# Designing a minibinder for RecX

The target is the regulatory protein RecX from a Clostridia bacterium.

Target sequence: MNKEALSYALAVLAGRRYTTAQLEQKLKKRHYAEDTIGKVLAYCQERRYLDDYEFARLWVEDRIRLKPMGRWRLKQELGRKGVPLNLIERVLDELLPEERELDLAKQLLEEQMIKRAKKEAVPCKVFNYLIRRGFSRQTICRGAQQLGLSICNHDQT

Starting binder sequence: SRFDALSPDEIQRLQFRAMEEVVERPGTPSPEQVEAARELFQYIIDHPDRFPEAQREMARANLAEL

Here is the predicted structure of the unmutated complex.
């Protein structure tokens, strides 16, 4: 195995977590042969230096902790990192089931209402913000209803 | 429209990029960036046969910020 390519890969991984796709891209930018890249990736995967499932799990946990997100946005973010779709779906089913996603939407609604000194109606701007955060209209409307809030227009379900 | 030739997945990636670069980005995007983003979001809204409601809802939320 090309020891220089492996040493480079290990140095990159020592700095932070990468997906398999991200490390592959860095190795291609260094112009290593495709066969060399494949062997380095397999080596790192076998030793769990690369683990796309664990990457996705930590990503979702960090995003939920820092600022609530819905499934749709998390799916887009992980896809852009190169995580395979089947792993994304598995992680989201485990960490963000419907009940927990609803609780996060309610948490974010409460935070946004407090910031804007609003108590009764969800402004369109807050509703649109939650949509961009990846929550469905149904989830936002259900969360608002449970908090005793109305939606600023009549597009609620 | 130039978007007709792109797959739904390609359009989804374009929306996410436009959202990050134009809608959520601090600063002043160029008029060309704003117009391109508006055209993209409007295209998604106008094609319920191609895009699920969640994607069209995001496009409406993004367009409202422009």
């Amino acid at each position: 195995m090309n020891k220089e390519a492996l040493s480079y890969a290990l140095a990159v991984l020592a700095g932070r977590r990468y997906t398999t796709a991200q490390l592959e891209q860095k190795l291609k930018k260094r112009h290593y042969a495709e066969d060399t890249i494949g062997k380095v990736l397999a080596y790192c995967q076998e030793r769990r230096y690369l683990d796309d499932y664990e990457f996705a799990r930590l990503w979702v946990e960090d995003r939920i902790r820092l600022k609530p997100m819905g499934r749709w946005r998390l799916k887009q973010e992980l896809g852009r990192k190169g995580v395979p779709l089947n792993l994304i779906e598995r992680v989201l089913d485990e960490l963000l089931p419907e009940e927990r996603e609803l609780d996060l939407a309610k948490q974010l609604l409460e935070e946004q209402m407090i910031k804007r000194a609003k108590k009764e109606a969800v402004p369109c701007k807050v509703f649109n913000y939650l949509i961009r955060r990846g929550f469905s209209r149904q989830t936002i409307c259900r969360g608002a209803q449970q908090l005793g809030l109305s939606i600023c227009n009549h597009d609620q379900t | 429209s130039r978007f007709d030739a792109l797959s739904p997945d390609e359009i989804q990636r374009l929306q996410f990029r436009a959202m990050e670069e134009v809608v959520e980005r601090p600063g002043t995007p160029s008029p060309e960036q704003v117009e391109a983003a508006r055209e993209l979001f409007q295209y998604i809204i106008d094609h319920p046969d191609r895009f699920p409601e969640a994607q069209r809802e995001m496009a409406r939320a993004n367009l409202a910020e422009l």

All structures and binding effects here are model predictions, so experiments might show something different.

1. What happens when the binder takes Met19 to Asp, Glu20 to Phe, Glu57 to Met and Glu65 to Trp? Met19 rests against the target's Arg73 and Arg132, while the glutamates form salt bridges with its Arg80, Arg137 and Arg132, respectively. Predicted affinity decreases sharply, and no reliable binding arrangement emerges. Removing three acidic partners of an arginine-rich surface is a likely cause.

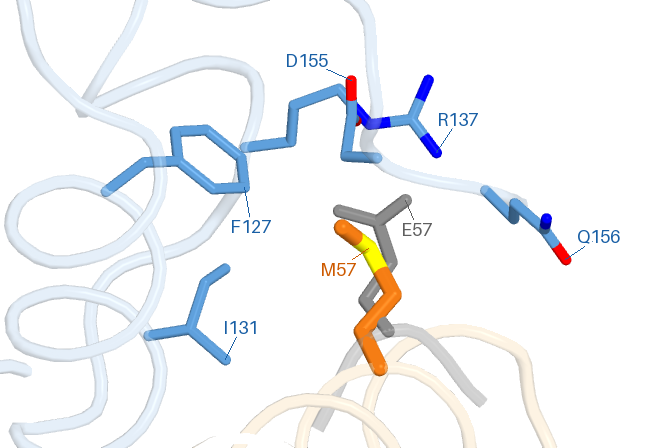
Binder Glu57 to Met near target Phe127, Ile131 and Arg137, with the old side chain gray, the new one orange and target residues blue. These views use one predicted model apiece and draw its polar contacts as dashes; the text goes by what most predictions agree on, which may be fewer bonds.

2. How does the starting binder respond to Met19 to His, Glu20 to Ile, Glu24 to Lys and Glu65 to Met? Met19 touches target Arg73 and Arg132, and the glutamates pair with Arg80, Arg73 and Arg132. This is a much poorer predicted binder, with no dependable placement. Three acids are removed, and Lys24 would probably repel the arginine that Glu24 attracts.

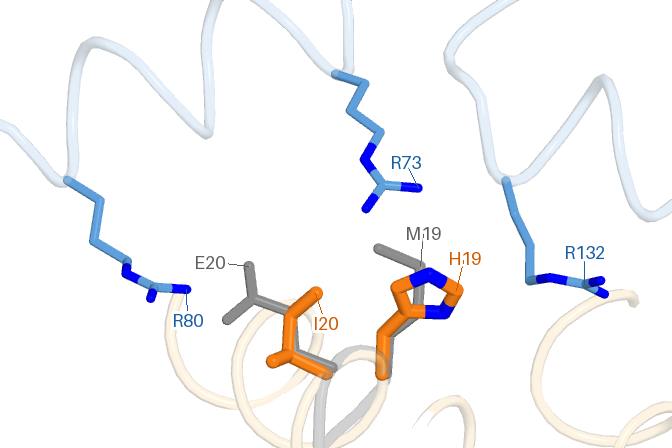
Met19 to His and Glu20 to Ile, overlaid on the starting complex, with target Arg73, Arg80 and Arg132.

3. What comes of Phe16 to Tyr with Glu57 to Trp? Binder Phe16 lies against target Arg73 and Gln76, and Glu57 pairs with Arg137. The pair is computed to be about neutral and is not kept. Tyr16 adds a hydrogen bond to the backbone of target Trp72, and Trp57 spreads over Phe127, Ile131, Arg137 and Gln156. These gains may be offset by the lost salt bridge and by binder Gln12, Gln55 and Met58 all leaving Trp72.

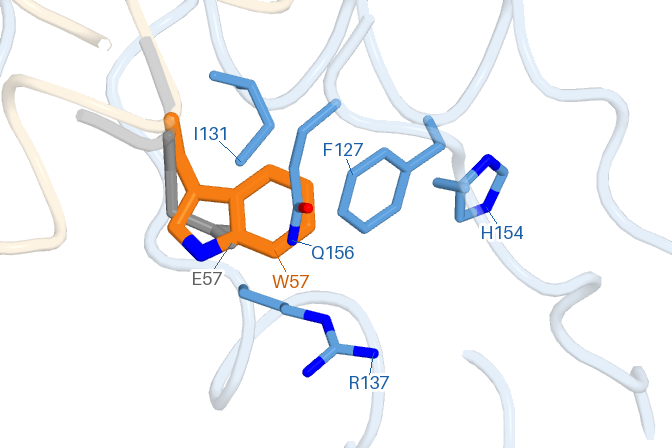
Glu57 to Trp beside target Phe127, Ile131, Arg137 and Gln156.

4. What do Ala61 to Met and Glu65 to Arg do? Binder Ala61 sits against target Asn128 and Ile131, its backbone hydrogen-bonded to Arg132, which also pairs with Glu65. The change is computed to be strongly unfavorable, and the binding position becomes uncertain. Methionine may crowd the alanine's site, while Arg65 would face another positive charge.

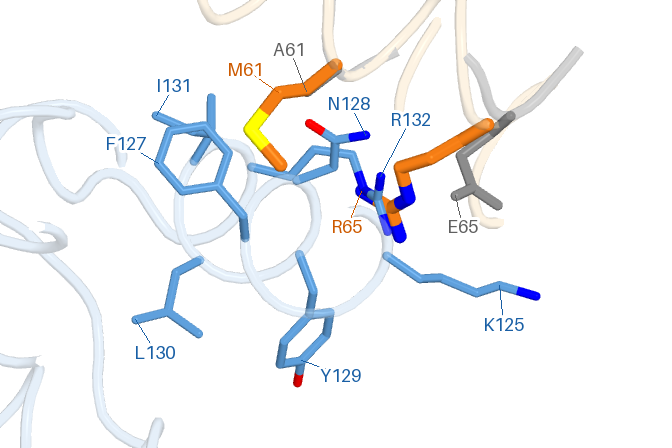
Ala61 to Met and Glu65 to Arg, overlaid on the starting complex, near target Asn128, Ile131 and Arg132.

5. How do Phe16 to Glu, Ala61 to His, Asn62 to Trp and Glu65 to Asn fare? Binder Phe16 touches target Arg73 and Gln76, Ala61 meets Asn128 and Ile131, and Ala61, Asn62 and Glu65 surround Arg132. Predicted affinity decreases greatly, leaving no trustworthy complex. Added bulk and a lost acid around Arg132 could be responsible, as could the loss of the ring at 16.

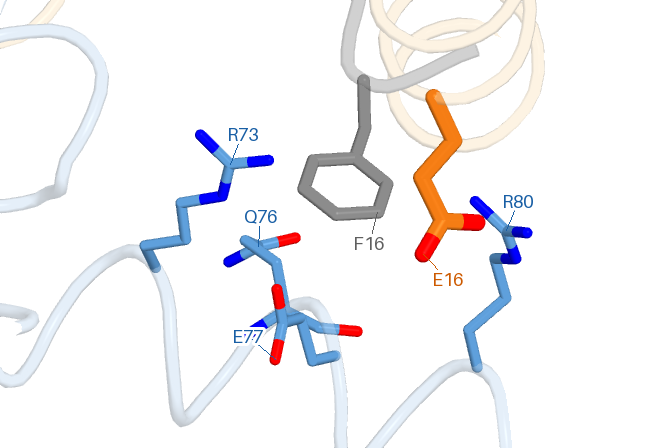
Phe16 to Glu, overlaid on the starting complex, near target Arg73, Gln76, Glu77 and Arg80.

6. What about Gln12 to Asp, Phe16 to Tyr, Glu24 to Leu and Ala61 to Asp? On the target, Gln12 touches Trp72, Phe16 touches Arg73 and Gln76, Glu24 pairs with Arg73, and Ala61 adjoins Asn128 and Ile131. The variant is a far poorer predicted binder and cannot be placed reliably. Tyr16 appears tolerated in trial 3, so suspicion falls on the others, particularly the lost salt bridge and a charge beside nonpolar Ile131.

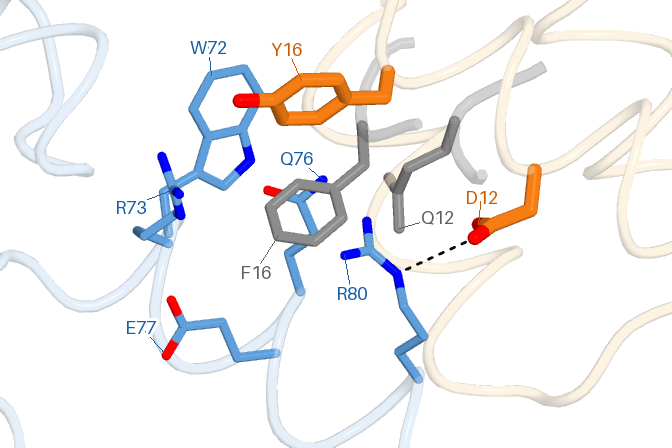
Phe16 to Tyr and Gln12 to Asp near target Trp72, Arg73 and Gln76.

7. What follows from Phe16 to Leu and Met58 to Phe? Binder Phe16 contacts target Arg73 and Gln76, while Met58 lies among Trp72, Ile131 and Arg132. Predicted affinity increases greatly, and this becomes the working design. Leu16 meets Gln76, Glu77 and Arg80, and Phe58 lies against Trp72 and Arg132. Binder Val23 now reaches Arg132, though Gln12 leaves Trp72. Both nonpolar side chains may fit better, but their contributions cannot be separated.

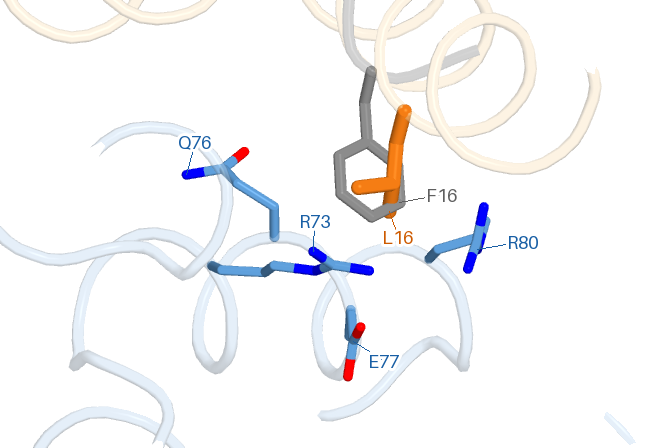
Phe16 to Leu among target Arg73, Gln76, Glu77 and Arg80.

8. How does the working design take Leu16 to Phe, Glu20 to Asp, Glu57 to Tyr and Phe58 to Trp? Leu16 touches target Gln76, Glu77 and Arg80, the glutamates pair with Arg80 and Arg137, and Phe58 meets Trp72 and Arg132. The set is computed to be highly unfavorable, with no convincing binding arrangement. Three larger rings may be hard to accommodate, with one acid gone and another shortened.

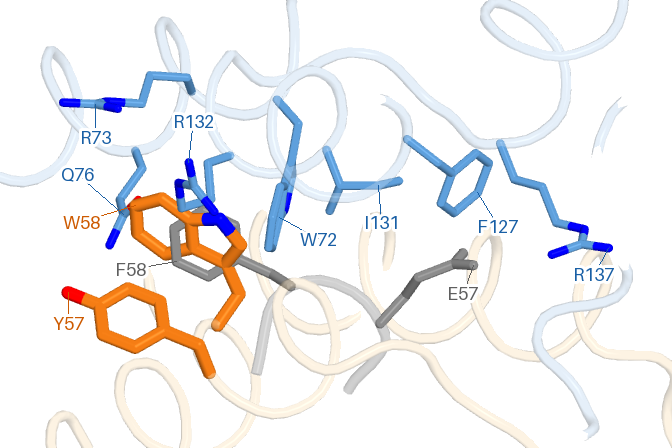
Phe58 to Trp and Glu57 to Tyr near target Trp72, Ile131, Arg132 and Arg137.

9. What is the effect of Arg13 to Asn, Ala54 to Gln, Glu57 to Asp and Phe58 to Val? Binder Arg13 has no lasting contact, Ala54 touches target Trp72, Glu57 meets Ile131 and Arg137, and Phe58 meets Trp72 and Arg132. The result is a better predicted binder and becomes the working design. Gln54 keeps Trp72, reaches Ser136 and hydrogen-bonds to the Gly134 backbone. Asp57 preserves the salt bridge, Val58 touches Trp72 and Ile131, and Asn13 grazes Arg80. The new hydrogen bond and reduced positive charge plausibly outweigh binder Gln12 leaving Gln76 and binder Arg60 nearing Arg137.

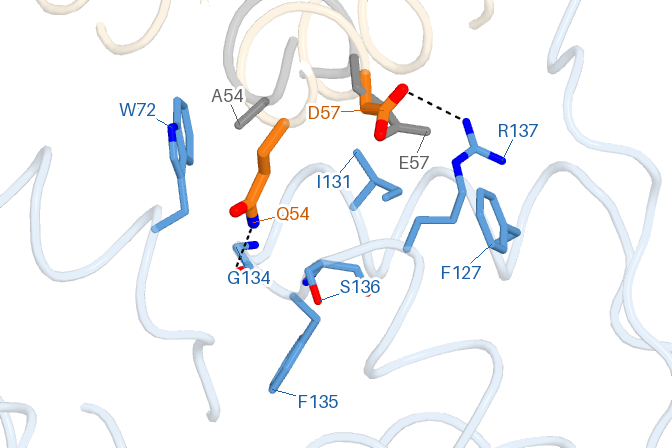
Glu57 to Asp and Ala54 to Gln with target Trp72, Ile131, Gly134, Ser136 and Arg137.

10. What do Met19 to Asn and Glu39 to Gln bring? Binder Met19 rests on target Arg73 and Arg132, while Glu39 has no lasting target contact. Predicted affinity decreases. Asn19 only brushes the arginines, and Gln39 stays out of the interface. Thinner packing or the lost negative charge may be the cost in this setting, despite small gains elsewhere, such as a hydrogen bond from binder Gln12 to target Gln76.

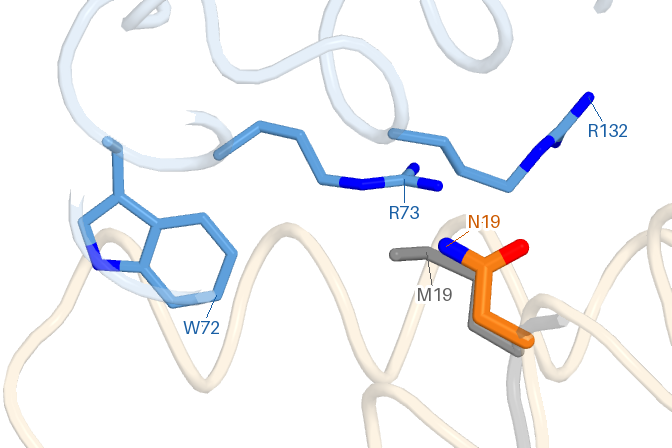
Met19 to Asn near target Trp72, Arg73 and Arg132.

11. Where do Asn13 to Tyr, Gln55 to Asp, Ala61 to Thr and Asn62 to Arg lead? Binder Asn13 and Gln55 graze target Arg80 and Trp72, Ala61 meets Asn128, Ile131 and Arg132, and Asn62 touches Arg132. They are computed to be very unfavorable. The binder docks differently, with Tyr13 against the target's Leu10, Leu13, Ala14 and Tyr49, and the other three out of steady contact. Crowding at 61 and repulsion at 62 may disfavor the original site.

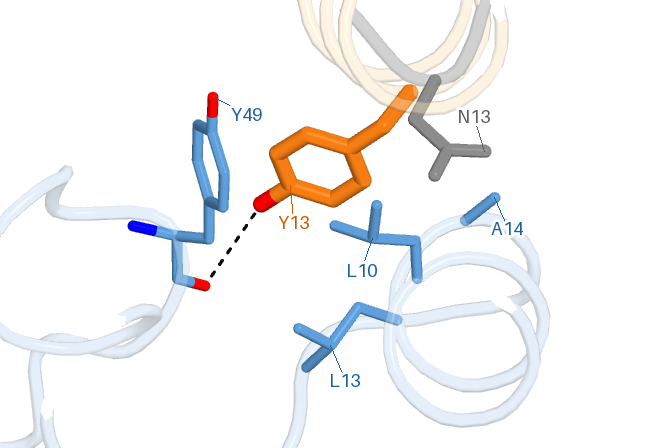
Asn13 to Tyr, with the earlier binder overlaid, near target Leu10, Leu13, Ala14 and Tyr49.

12. What happens with Asn13 to Glu and Gln54 to Phe? Binder Asn13 skims target Arg80, while Gln54 touches Trp72 and Ser136 and bonds to the Gly134 backbone. Predicted affinity decreases steeply. Glu13 gains a salt bridge to Arg80, but Phe54 cannot make the hydrogen bond, and binder Asp57 leaves Ile131. This suggests that the polar contact at 54 matters more than an extra charge pair.

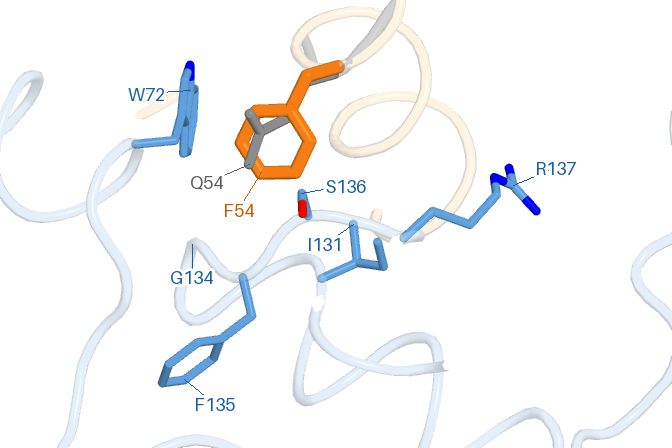
Gln54 to Phe beside target Trp72, Gly134 and Ser136.

13. How do Leu16 to His and Val58 to Ile compare with the working design? Leu16 contacts target Gln76, Glu77 and Arg80, and Val58 contacts Trp72 and Ile131. They give a poorer predicted binder. Ile58 keeps the same partners, but His16 loses Glu77, binder Val23 leaves Arg132, and binder Arg17 approaches the like-charged Arg80. Histidine may fit this patch less well than leucine.

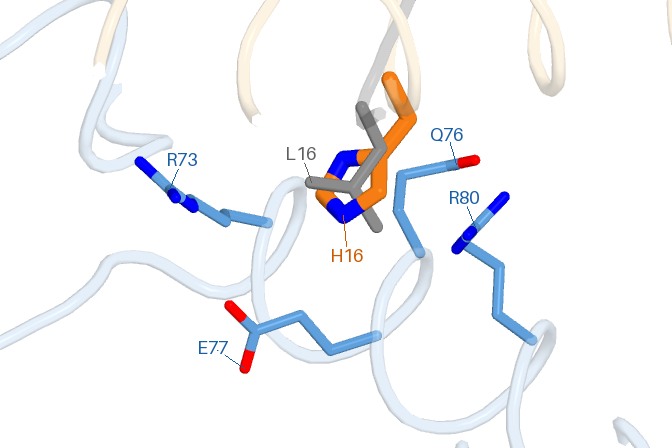
Leu16 to His among target Arg73, Gln76, Glu77 and Arg80.

14. What results from Met19 to Trp and Gln54 to Glu? Binder Met19 touches target Arg73 and Arg132, and Gln54 engages Trp72, Gly134 and Ser136. The pair is computed to be strongly unfavorable. Glu54 retains only Trp72, probably because it lacks glutamine's hydrogen-bond donor. Trp19 keeps both arginines, but its bulk may explain why binder Leu16, Val23 and Glu24 lose Gln76, Arg132 and Arg73, respectively.

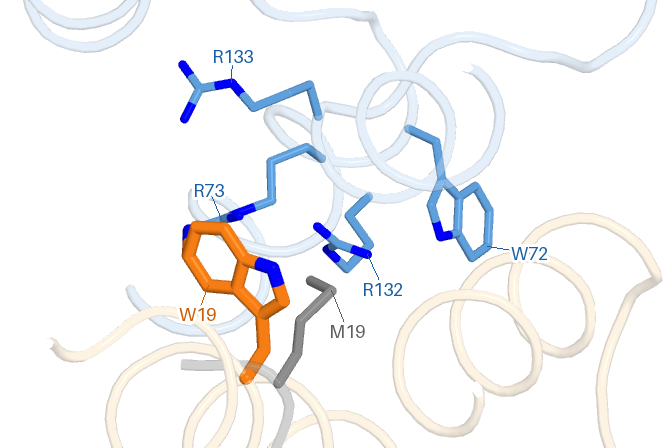
Met19 to Trp near target Trp72, Arg73 and Arg132.

15. How does the binder fare with Leu16 to Phe, Glu24 to Phe, Gln54 to Ser and Val58 to Met? On the target, Leu16 meets Gln76, Glu77 and Arg80, Glu24 pairs with Arg73, Gln54 bonds to Gly134, and Val58 touches Trp72 and Ile131. Predicted affinity decreases sharply, and the placement is unreliable. The salt-bridging acid is gone, and serine is probably too short to replace glutamine.

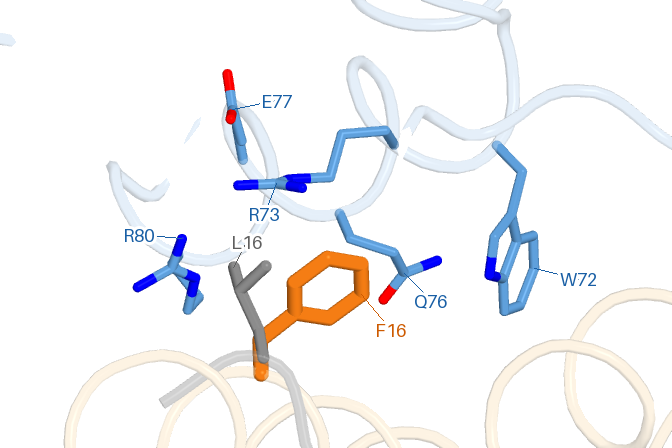
Leu16 to Phe near target Arg73, Gln76, Glu77 and Arg80.

16. What comes of Leu16 to Ile, Glu20 to Tyr, Gln55 to Asn and Asp57 to Gln? Binder Leu16 lies on target Gln76, Glu77 and Arg80, Gln55 grazes Trp72, and the acids pair with Arg80 and Arg137. This is a much poorer predicted binder. It moves elsewhere, putting Ile16 on the target's Leu10, Leu13, Ala14 and Tyr49, and Tyr20 on its Arg17 and Tyr49. Losing two salt bridges probably weakens the original arrangement.

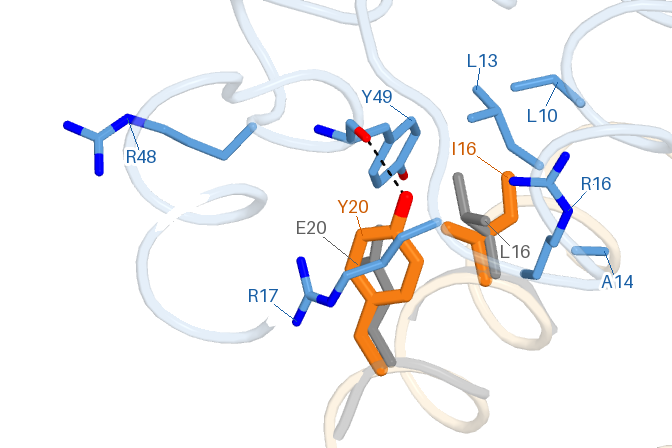
Leu16 to Ile and Glu20 to Tyr, with the earlier binder overlaid, near target Leu10, Leu13, Ala14, Arg17 and Tyr49.

17. What do Leu16 to Met, Val23 to Ile, Ala61 to Val and Glu65 to Pro do? Binder Leu16 touches target Gln76, Glu77 and Arg80, while Val23, Ala61 and Glu65 all engage Arg132. Predicted affinity decreases greatly. Met16 and Ile23 stay in contact, but Val61 lacks the backbone hydrogen bond to Arg132, and Pro65 loses the target. The missing salt bridge, and a proline that may distort the helix end, are likely causes.

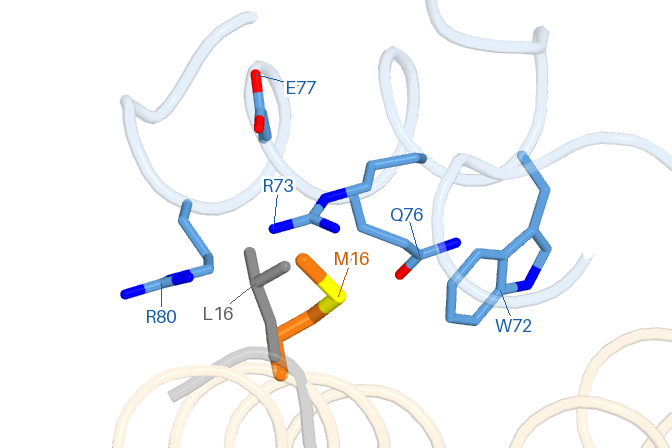
Leu16 to Met among target Trp72, Arg73, Gln76, Glu77 and Arg80.

18. What follows from Met19 to Asn, Glu24 to Asp, Gln55 to Pro and Val58 to Phe? Binder Met19 touches target Arg73 and Arg132, Glu24 pairs with Arg73, Gln55 skims Trp72, and Val58 meets Trp72 and Ile131. The set is computed to be favorable and becomes the working design. Asn19 hydrogen-bonds to Arg73, Asp24 pairs with Arg132 instead, and Pro55 and Phe58 both press on Trp72. Binder Glu53 gains a hydrogen bond to Gln138, while Val23 and Ala61 lose their links to Arg132. Asn19 makes no such bond in trial 10, so its value probably depends on the accompanying mutations.

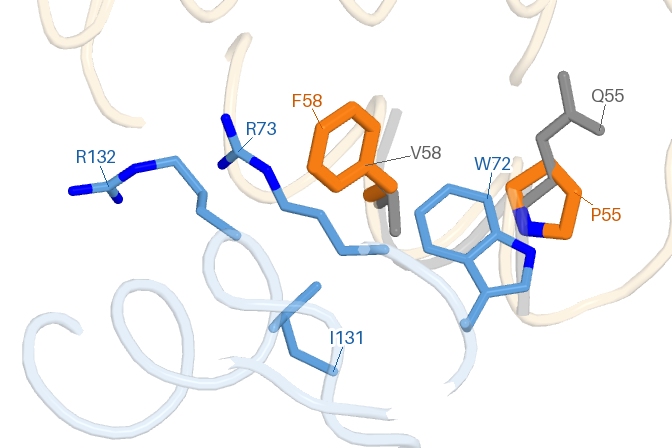
Val58 to Phe and Gln55 to Pro near target Trp72, Ile131 and Arg132.

19. What is the effect of Phe58 to Gln and Asn62 to Trp? Binder Phe58 lies against target Trp72 and Arg132, and Asn62 touches Arg132. The variant is a far poorer predicted binder. Gln58 touches Trp72 and bonds to the Ile131 backbone, and Trp62 stays on Arg132, but binder Leu16 and Asn19 both lose Arg73. A polar residue at 58, extra bulk at 62, or both may unsettle the interface.

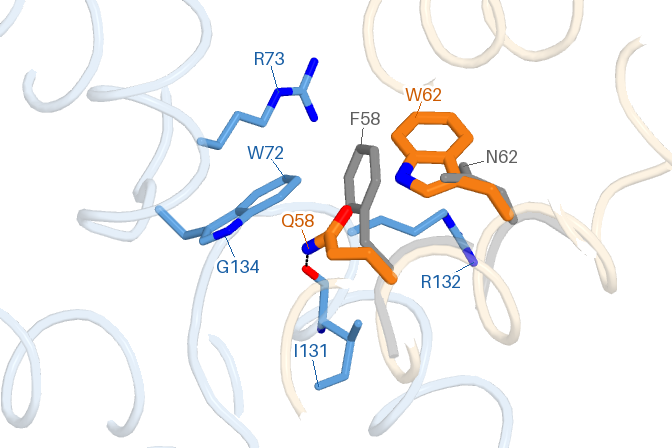
Phe58 to Gln and Asn62 to Trp near target Trp72, Ile131 and Arg132.

The best design comes from trial 18, builds on trials 7 and 9, and is a much better predicted binder than the start.

Final binder sequence: SRFDALSPDEIQNLQLRANEEVVDRPGTPSPEQVEAARELFQYIIDHPDRFPEQPRDFARANLAEL

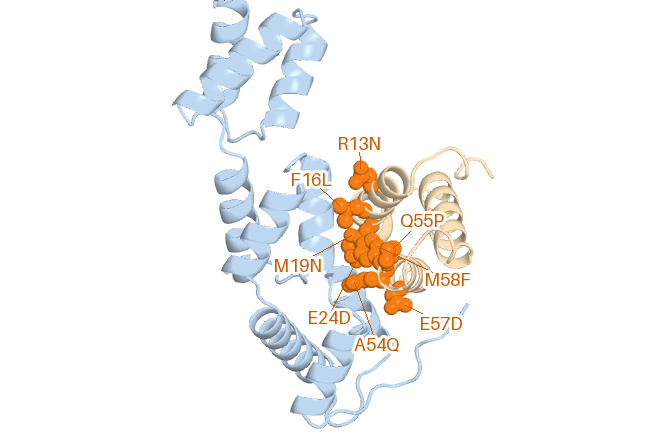
The final complex, with the target pale blue, the binder pale orange and side chains that differ from the start as orange spheres.

The predictions favor a binder that meets this target's arginines with acids: Glu20 for Arg80, Asp24 and Glu65 for Arg132, and Glu53 and Asp57 for Arg137. Between these, they favor nonpolar packing, with Leu16 along target Arg73, Gln76, Glu77 and Arg80, and Pro55 and Phe58 on Trp72, although valine also serves at 58. Binder Gln54 supplies a hydrogen bond to the Gly134 backbone, Asn19 can bond to Arg73 in the right surroundings, and small Ala61 suits Asn128 and Ile131.

The predictions disfavor removing several acids at once, placing positive charge near the arginines, enlarging position 61, putting tryptophan at 19 or 62, and giving up the glutamine at 54. Every trial changes several residues, so these preferences are inferences from combinations.